# Reshaping a nanobody paratope on a helical surface of a worm PH domain-containing protein

## The starting design and how it sits

The target is a PH domain-containing protein from *Caenorhabditis elegans*, and the sequence used may be only one domain of it. The binder is a nanobody of 121 residues. Structures and binding outcomes here are all computed by a prediction model; no assay has measured any of them.

Target sequence: MLTFEFNNKESRFADLGEARDWLEKLEEEIALIMGMQEHCSRPTLTPKESAKNKAVVNYSAATLATLQRKKSEFEIFLKNAEDTLATVSSP

Starting design: QVQLVESGGGLVQAGGSLRLSCAASGFTSSIFFTRWYRQAPGKEREWVAAILSNGGSPYYADSVKGRFTISRDNAKNTVYLQMNSLKPEDTAVYYCNVFTIDPNDNIDDYWGQGTQVTVSA

Predicted starting complex, target first:
Amino acid sequence: MLTFEFNNKESRFADLGEARDWLEKLEEEIALIMGMQEHCSRPTLTPKESAKNKAVVNYSAATLATLQRKKSEFEIFLKNAEDTLATVSSP
Amino acid sequence: QVQLVESGGGLVQAGGSLRLSCAASGFTSSIFFTRWYRQAPGKEREWVAAILSNGGSPYYADSVKGRFTISRDNAKNTVYLQMNSLKPEDTAVYYCNVFTIDPNDNIDDYWGQGTQVTVSA
């Protein structure tokens, strides 16, 4: 049982495989949000469309930053868990 | 109670058009975006299109750009996928997906049951 805490919330994983699958899902969400933001940076046909694109970027910016921080913390957690299992199989 | 109901699938000849609907209920304003995915037999599920809850900036996979249009009717809590110039390779089960983020930044997603689209040569 592996336990990860972020923003006072616990996530629990049965094994490293489940934890790696969860990281992969998180990476996919981040990539999609980044792609949407990049798309919203392109020229638009009208000022109304431009305003909507700016709102998309503003609306998603805090969420993206939070997910990226969550990913970074999770990567450290996963590395530590992997190192713990390697240590148990050693000396 | 969260519900996602897809509709509008069917059989169509190549070059034809279909409009898929995804009706959502039981969600709050924490919906971040609604997405369409598709899965052909023996293949992995692939992302097709996304739209934010505010209706801005639809985003598409390269394989459907210029042919598919995603849109949102806020009054009906319904997202549409207009599919034009359909090709046999568009044949798949199409799934609606809603991505939510709560105030504590927990991510959840919800899937509909899917609607079959078949494009004959």
């Amino acid at each position: 049982m592996l336990t990860f805490e972020f923003n006072n919330k616990e996530s629990r994983f049965a094994d490293l495989g489940e934890a790696r699958d969860w990281l992969e899902k998180l990476e996919e969400e981040i990539a999609l949000i980044m792609g949407m933001q990049e798309h919203c940076s392109r020229p638009t046909l009208t000022p109304k469309e431009s305003a909507k694109n700016k709102a998309v970027v503003n609306y998603s910016a805090a969420t993206l930053a939070t997910l990226q921080r969550k990913k970074s913390e999770f990567e450290i957690f996963l590395k530590n868990a992997e190192d713990t299992l390697a240590t148990v199989s050693s000396p | 109670q969260v519900q996602l109901v897809e509709s509008g699938g069917g059989l169509v000849q190549a070059g034809g058009s279909l409009r898929l609907s995804c009706a959502a209920s039981g969600f709050t304003s924490s919906i971040f975006f609604t997405r369409w995915y598709r899965q052909a037999p023996g293949k992995e599920r692939e992302w097709v299109a996304a739209i934010l809850s505010n209706g801005g900036s639809p985003y598409y996979a390269d394989s459907v750009k210029g042919r598919f249009t995603i849109s949102r009717d806020n009054a009906k809590n319904t997202v549409y996928l207009q599919m034009n110039s359909l090709k046999p390779e568009d044949t798949a089960v199409y799934y609606c997906n809603v991505f939510t983020i709560d105030p504590n930044d927990n991510i959840d997603d919800y899937w509909g049951q899917g609607t079959q689209v078949t494009v004959s040569a």

Numbering simply runs along each chain as shown, so it does not follow an antibody numbering scheme. Both chains have a Tyr59, and the text always says which one is meant.

The modelled binder lies mainly against target helices, with a smaller contact on a strand and loop near the target's start. In CDR1, Phe32 and Phe33 pack on residues including the target's Ile33, Leu32 and Met36, while Arg35 forms a salt bridge with Glu29. In CDR2, Leu52 packs on Met36 and Val56, and binder Tyr59 covers Leu32, Gly35, Met36 and His39. In CDR3, Phe99 rests on Glu29, Ile107 on Leu67, and Asp109 pairs with Lys25 while lying close to the like-charged Glu29.

Each trial adds its mutations to the working design, meaning the best predicted design so far. Mutations are kept only if the prediction improves.

## Trial 1: Ser53Gly + Phe99Tyr + Asp102Ser

Q: Predict the direction in which Ser53Gly + Phe99Tyr + Asp102Ser shifts affinity for the target.

A: Downward; affinity likely drops, so the starting design remains the working design. Ser53, in CDR2, only grazes the target's Tyr59. In CDR3, Phe99 packs on Glu29, and Asp102 has no steady contact. With all three changed, the model no longer places the binder reliably, so no new contacts can be read. The old contacts do not show which mutation is responsible.

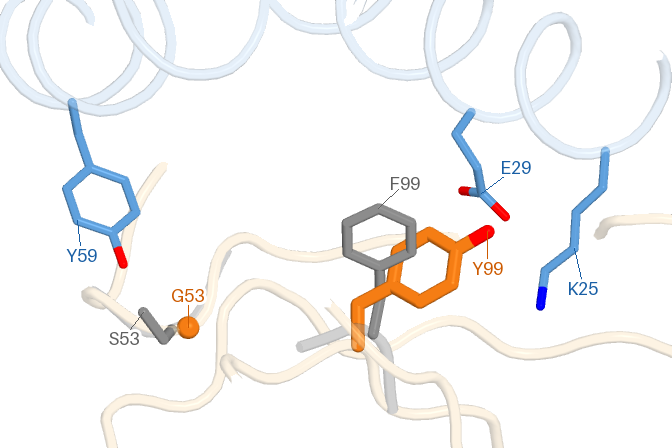
Phe99Tyr and Ser53Gly laid onto the earlier design's pose, with old side chains in gray, new ones in orange and target residues Lys25, Glu29 and Tyr59 in blue. These views use one predicted model apiece and draw its polar contacts as dashes; only those that persist from model to model count as bonds in the text.

## Trial 2: Ile31Lys + Leu52Tyr

Q: If we introduced Ile31Lys + Leu52Tyr, should we expect the binder to improve?

A: Yes, a large improvement is expected, and both mutations enter the working design. Position 31, in CDR1, keeps its backbone hydrogen bond to the target's Tyr59, and Lys31 now packs on that residue too. In CDR2, Leu52 packed on Met36 and Val56; Tyr52 gives up Met36 but packs on Ala55, Val56 and the target's Tyr59. Nearby, Phe33 also gains the target's Tyr59, Asn54 gains Lys52, and Phe99 gains Thr63. A plausible reason is that tyrosine's larger aromatic side chain covers more of this patch, though the two mutations are not separated.

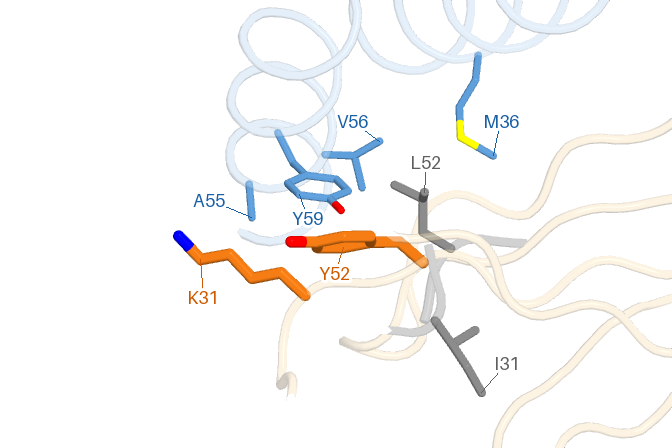
Leu52Tyr and Ile31Lys beside target residues Met36, Ala55, Val56 and Tyr59.

## Trial 3: Asn54Leu + Asp109Ser

Q: Suppose Asn54Leu + Asp109Ser were present. Would this binder become a poorer binder of the target?

A: No, a better one is predicted, and the pair joins the working design. The direct contacts do not explain why. Asn54, in CDR2, packed on Lys52 and bonded to its backbone, whereas Leu54 merely grazes it. Asp109, in CDR3, had already lost its steady contacts in the working design, and Ser109 makes none. The gains lie elsewhere: Ala50 packs on Met36, Phe99 reaches Leu67, and Ser57 adds a backbone hydrogen bond to Asn53 while losing its packing on Val56.

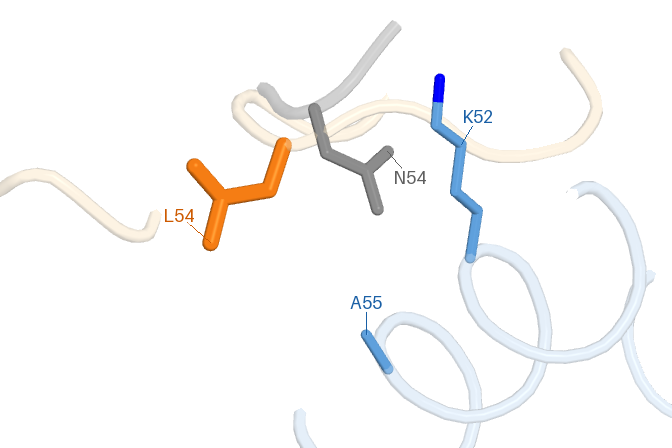
Asn54Leu beside target residues Lys52 and Ala55.

## Trial 4: Tyr52Arg + Leu54Ile

Q: Predict the direction in which Tyr52Arg + Leu54Ile shifts affinity for the target.

A: Downward; affinity likely drops by a large margin, and the working design stands. Tyr52 packs on Ala55, Val56 and the target's Tyr59, while Leu54 only brushes Lys52. With both replaced, the binder has no dependable modelled position. Arginine's charge is probably a poor match for this largely nonpolar patch, but Leu54Ile came along too, so the blame cannot be assigned.

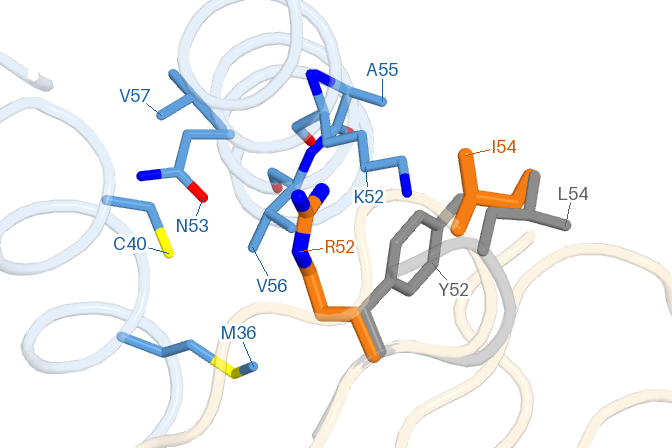
Tyr52Arg and Leu54Ile laid onto the earlier design's pose, with target residues Met36, Cys40, Lys52, Asn53, Ala55, Val56 and Val57.

## Trial 5: Arg35Lys + Asn106Tyr

Q: If we introduced Arg35Lys + Asn106Tyr, should we expect the binder to improve?

A: No, expect a steep decline; neither mutation is kept. Yet both altered positions hold their contacts. Lys35, in CDR1, still pairs with Glu29 and packs on Leu32, and Tyr106, in CDR3, still packs on Asn7. The visible loss is next door, where Asp105 no longer packs on Thr66 or makes its backbone hydrogen bond to Lys70. The bulk of Tyr106 may disturb that neighbor, though this accounts for only part of so large a drop.

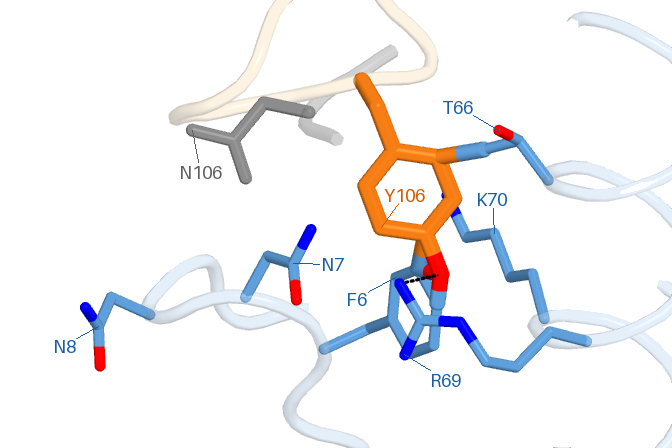
Asn106Tyr beside target residues Phe6, Asn7, Asn8, Thr66, Arg69 and Lys70.

## Trial 6: Phe99Asn + Ile101Val

Q: Suppose Phe99Asn + Ile101Val were present. Would this binder become a poorer binder of the target?

A: Yes, a much poorer one is predicted, so the working design is unchanged. Both residues sit in CDR3. Phe99 packs on Glu29, Thr63 and Leu67; Asn99 has just a hydrogen bond to Glu29. Position 101 keeps its packing on Thr63 but loses Thr66 and a backbone hydrogen bond to the target's Tyr59. Thr100 also loses its hydrogen bond to that tyrosine, and Asp105 loses its packing on Thr66 and its salt bridge with Arg69. Asparagine is smaller and more polar than phenylalanine, which likely explains the lost packing at position 99.

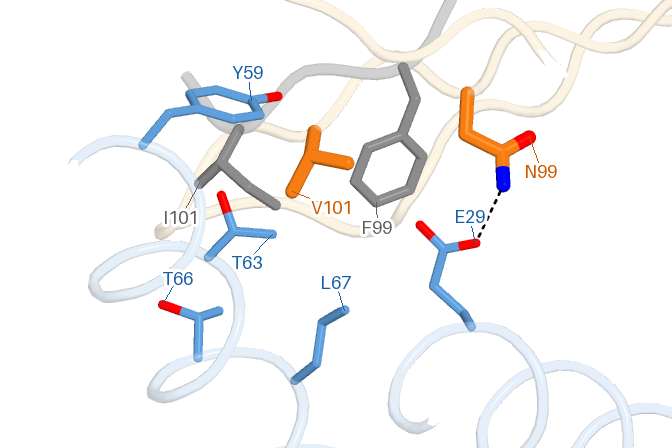
Ile101Val and Phe99Asn beside target residues Glu29, Tyr59, Thr63, Thr66 and Leu67.

## Trial 7: Tyr52Phe + Asp105Tyr

Q: Predict the direction in which Tyr52Phe + Asp105Tyr shifts affinity for the target.

A: Downward; affinity likely falls a long way, and the pair is dropped. Phe52 keeps Val56 and the target's Tyr59 but loses Ala55. The change at 105 is greater: Asp105 has a salt bridge with Arg69, a hydrogen bond to Thr66 and a backbone hydrogen bond to Lys70, while Tyr105 only skims its surroundings. Tyrosine carries no negative charge to pair with Arg69, a likely part of the loss. Phe33 gains Val56 and Asn104 gains a backbone hydrogen bond to Asn7, but Phe33 loses Ile33, Ala50 loses Met36, and Phe99 loses Leu67.

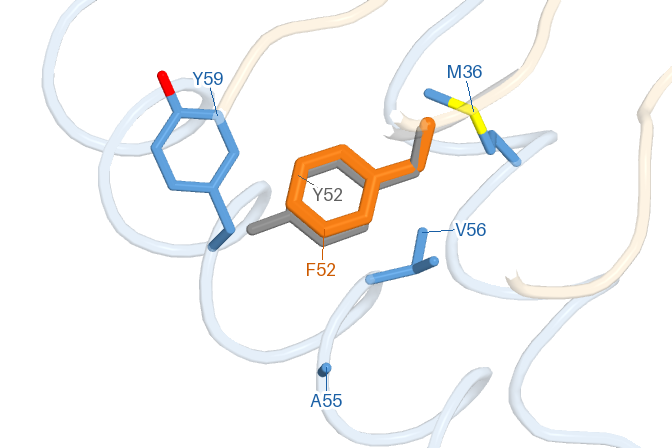
Tyr52Phe beside target residues Met36, Ala55, Val56 and Tyr59.

## Trial 8: Lys31Ile + Leu54Val

Q: If we introduced Lys31Ile + Leu54Val, should we expect the binder to improve?

A: No, a severe decline is expected, and the working design keeps Lys31 and Leu54. Lys31 packs on the target's Tyr59 and bonds to it through its backbone; Leu54 only touches Lys52 lightly. The model finds no reliable placement for the new version. Isoleucine's shorter side chain may cover the target's Tyr59 less well, but the contacts alone do not account for so large a fall.

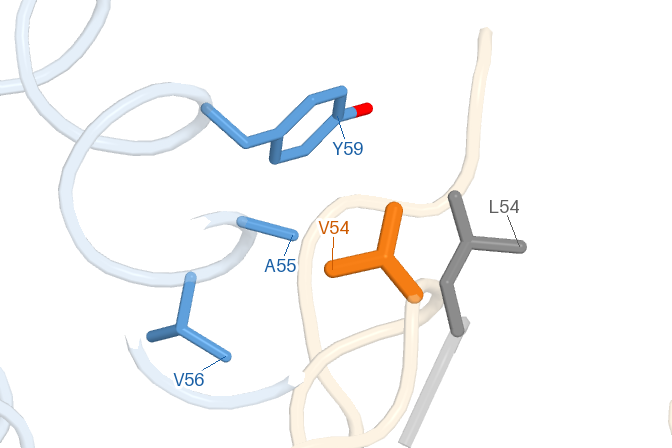
Leu54Val beside target residues Ala55, Val56 and Tyr59.

## Trial 9: Tyr52Leu + Leu54Pro + Ile107Val

Q: Suppose Tyr52Leu + Leu54Pro + Ile107Val were present. Would this binder become a poorer binder of the target?

A: Yes, a far poorer one is predicted, and nothing is carried forward. Tyr52 has its packing on Ala55, Val56 and the target's Tyr59 to lose. In CDR3, Ile107 packs on Phe6, Leu67 and Lys70 and makes a backbone hydrogen bond to Asn7. The modelled pose is too uncertain to show what replaces these contacts. Leucine lacks tyrosine's aromatic ring, a possible contributor among three simultaneous changes.

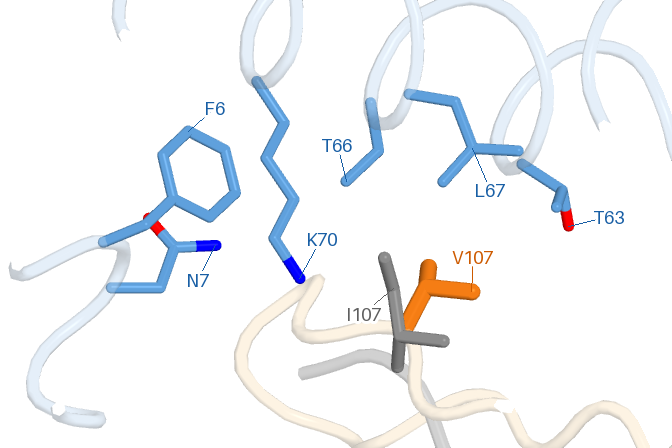
Ile107Val beside target residues Phe6, Asn7, Thr63, Thr66, Leu67 and Lys70.

## Trial 10: Tyr52Leu + Ile107Phe

Q: Predict the direction in which Tyr52Leu + Ile107Phe shifts affinity for the target.

A: Downward; affinity likely drops sharply, leaving the working design as it was. The same two contact regions are at stake as in the previous trial, and again no pose can be trusted. This time position 107 receives a larger side chain instead of a smaller one. Ile107 may fit its site by size, but Tyr52Leu accompanies both tests and could be the cause in each.

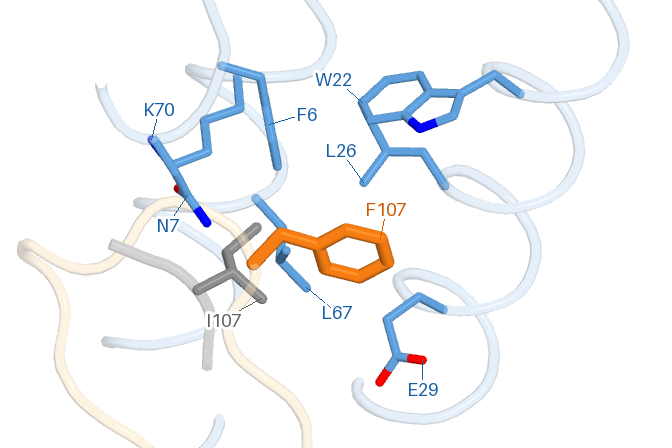
Ile107Phe laid onto the earlier design's pose, with target residues Phe6, Asn7, Trp22, Leu26, Glu29, Leu67 and Lys70.

## Trial 11: Tyr52Trp + Tyr59Glu

Q: If we introduced Tyr52Trp + Tyr59Glu, should we expect the binder to improve?

A: No, expect a large decline; both tyrosines stay in the working design. Binder Tyr59, in CDR2, packs on Leu32, Gly35, Met36 and His39, next to the patch covered by Tyr52. The altered binder cannot be placed with confidence. Glutamate probably suits the nonpolar Leu32 and Met36 badly because it is charged. Whether Trp52 would be tolerated alone remains open.

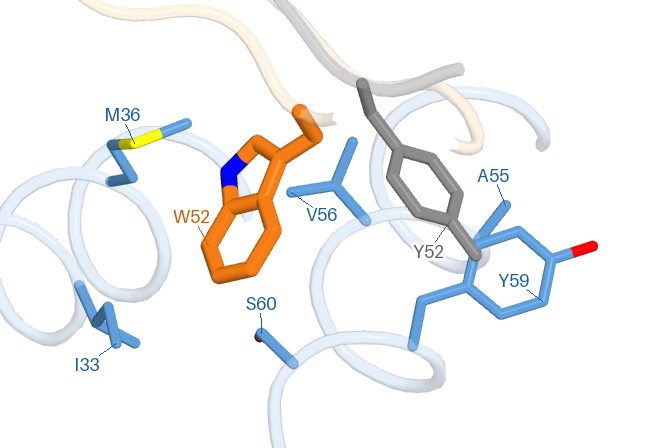
Tyr52Trp beside target residues Ile33, Met36, Ala55, Val56, Tyr59 and Ser60.

## Trial 12: Pro58Glu + Asn106Tyr

Q: Suppose Pro58Glu + Asn106Tyr were present. Would this binder become a poorer binder of the target?

A: Yes, a much poorer one is predicted, and the working design holds. Pro58, in CDR2, makes a backbone hydrogen bond to His39, while Asn106 packs on Asn7. No trustworthy pose remains to show what becomes of either contact. Asn106Tyr also appeared in an earlier decline, again with a partner, so its own effect is still unproven. The contacts do not settle the cause.

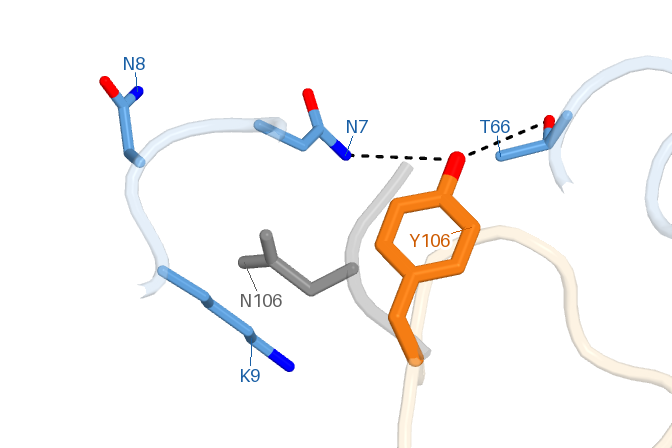
Asn106Tyr beside target residues Asn7, Asn8, Lys9 and Thr66.

## Trial 13: Phe32Glu + Leu54Glu + Thr100Arg

Q: Predict the direction in which Phe32Glu + Leu54Glu + Thr100Arg shifts affinity for the target.

A: Upward; affinity likely rises, and all three mutations enter the working design. The direct contacts stay light. Glu32, in CDR1, grazes the target's Tyr59 as Phe32 did, and Glu54 grazes Lys52 as Leu54 did. Arg100, in CDR3, gives up Thr100's hydrogen bond to the target's Tyr59 and only brushes it. Asp105's backbone hydrogen bond shifts from Lys70 to Asn7. Glu54's negative charge near positive Lys52 may help, but the contacts do not clearly explain the gain.

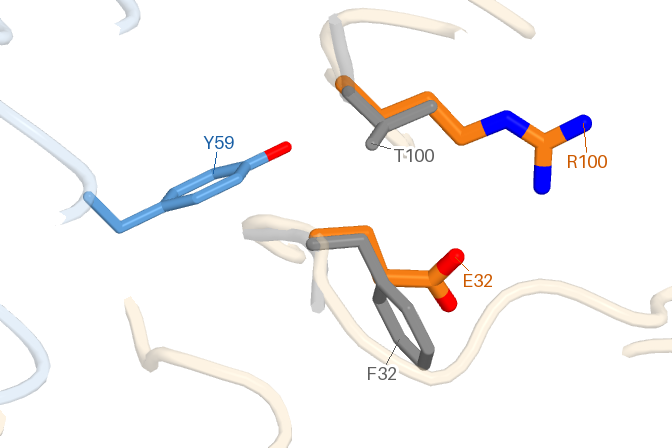
Thr100Arg and Phe32Glu beside target residue Tyr59.

## Trial 14: Gly56Val + Ile101Leu + Asn106Tyr

Q: If we introduced Gly56Val + Ile101Leu + Asn106Tyr, should we expect the binder to improve?

A: No, a large decline is expected, and the trio is discarded. Gly56, in CDR2, lies lightly against Lys52, Asn53 and Val56. Ile101 packs on Thr63 and Thr66 and makes a backbone hydrogen bond to the target's Tyr59. Asn106's side chain bonds to the backbone of Asn7 and packs on Lys9. The new model gives no dependable position for any of them. Valine adds bulk where glycine has no side chain, one possible source of trouble among three.

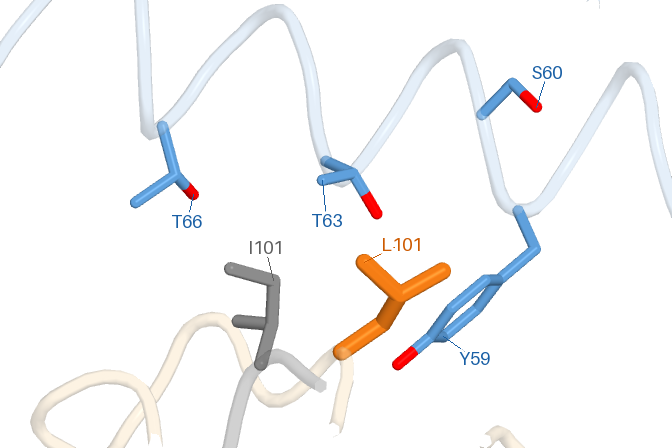
Ile101Leu laid onto the earlier design's pose, with target residues Tyr59, Ser60, Thr63 and Thr66.

## Trial 15: Pro58Gly + Tyr59Thr + Asn104Gly

Q: Suppose Pro58Gly + Tyr59Thr + Asn104Gly were present. Would this binder become a poorer binder of the target?

A: Yes, a far poorer one is predicted, so the working design is retained. Binder Tyr59 packs on Leu32, Gly35, Met36 and His39, Pro58 makes its backbone hydrogen bond to His39, and Asn104, in CDR3, just reaches Asn7. After the changes, the binder's placement is unreliable. Threonine is much smaller than tyrosine and probably covers this surface poorly, though the other two mutations may contribute.

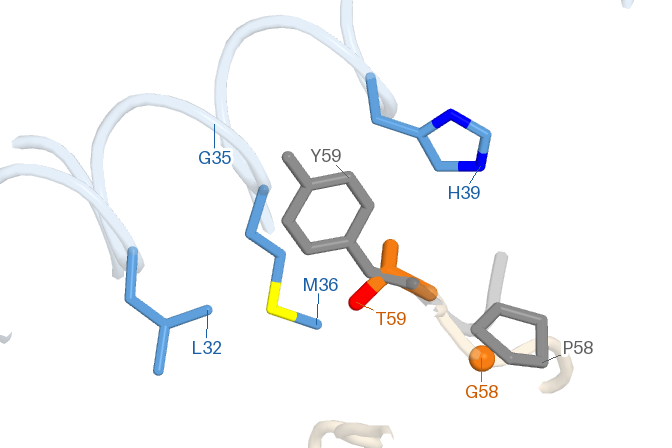
Tyr59Thr and Pro58Gly laid onto the earlier design's pose, with target residues Leu32, Gly35, Met36 and His39.

## Trial 16: Tyr52Phe + Gly56Ser

Q: Predict the direction in which Tyr52Phe + Gly56Ser shifts affinity for the target.

A: Downward; affinity likely drops heavily, and neither mutation is kept. Phe52 again holds Val56 and the target's Tyr59 but loses Ala55, while Ser56 gains packing on Lys52. Elsewhere, Phe33 trades Ile33 for Ser60, Arg35 gains Leu32, and Phe99 gains Ile33. Against that, Glu44 loses its salt bridge with Lys25, and Ser57 loses its backbone hydrogen bond to Asn53. Phenylalanine lacks tyrosine's polar hydroxyl, which may matter, but these mixed contacts do not explain the size of the fall.

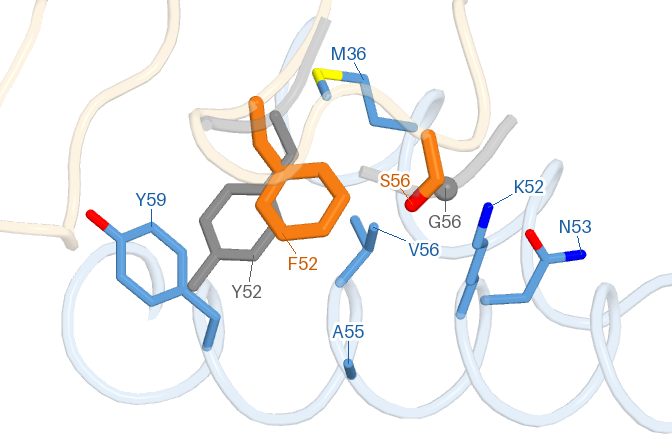
Tyr52Phe and Gly56Ser beside target residues Met36, Lys52, Asn53, Ala55, Val56 and Tyr59.

## The best design overall

The best predicted design is the one reached in trial 13. It differs from the start by Ile31Lys, Phe32Glu, Leu52Tyr, Asn54Glu, Thr100Arg and Asp109Ser. Its affinity is predicted to be far better than the starting design's, and its interface is modelled with confidence. Whether it binds in reality is unknown.

Final design: QVQLVESGGGLVQAGGSLRLSCAASGFTSSKEFTRWYRQAPGKEREWVAAIYSEGGSPYYADSVKGRFTISRDNAKNTVYLQMNSLKPEDTAVYYCNVFRIDPNDNIDSYWGQGTQVTVSA

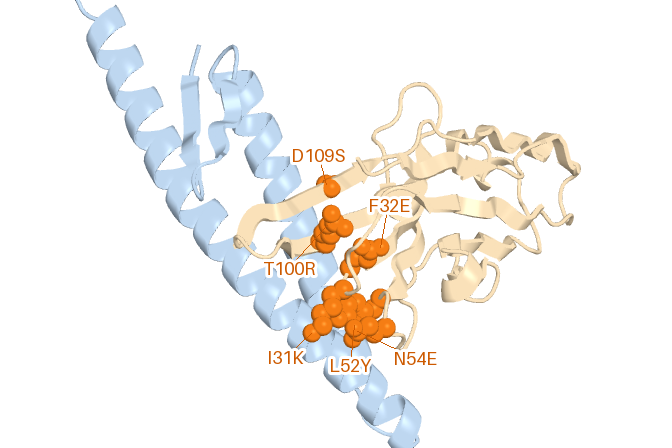
The whole final complex, with the target in pale blue, the binder in pale orange and side chains that differ from the start shown as orange spheres.

## What this target wants from a binder

The predictions favor an aromatic center in CDR2. Tyr52 covers Ala55, Val56 and the target's Tyr59, and every replacement tried there, whether Arg, Phe, Leu or Trp, comes with a large predicted loss, though always alongside another mutation. Binder Tyr59 should likewise stay large and aromatic over Leu32, Gly35, Met36 and His39; versions with Glu or Thr fare badly in company. Pro58 is best left alone on the same cautious grounds.

In CDR3, the predictions favor a broad nonpolar side chain at 99, with Phe ahead of the Tyr and Asn combinations, and Ile at 101 and 107. At 105, a negative charge suits Arg69. Asn106 bonds to the backbone of Asn7, and Asn106Tyr appears in three declines, never alone.

In CDR1, Lys31 suits the target's Tyr59, and Arg35 pairs with Glu29. Lysine at 35 keeps that pairing, but its only test ends in a decline shared with Asn106Tyr.

The edge of the interface looks more forgiving. Position 54 accepts Leu and then Glu in improving combinations, while Ile, Val and Pro appear only in declining ones. Glu32, Arg100 and Ser109 also arrive with gains, but none has been tested alone. The predictions advise against placing charge on the nonpolar CDR2 patch, shrinking its aromatic residues, or adding bulk at Asn106. Testing these mutations singly would show which lessons hold.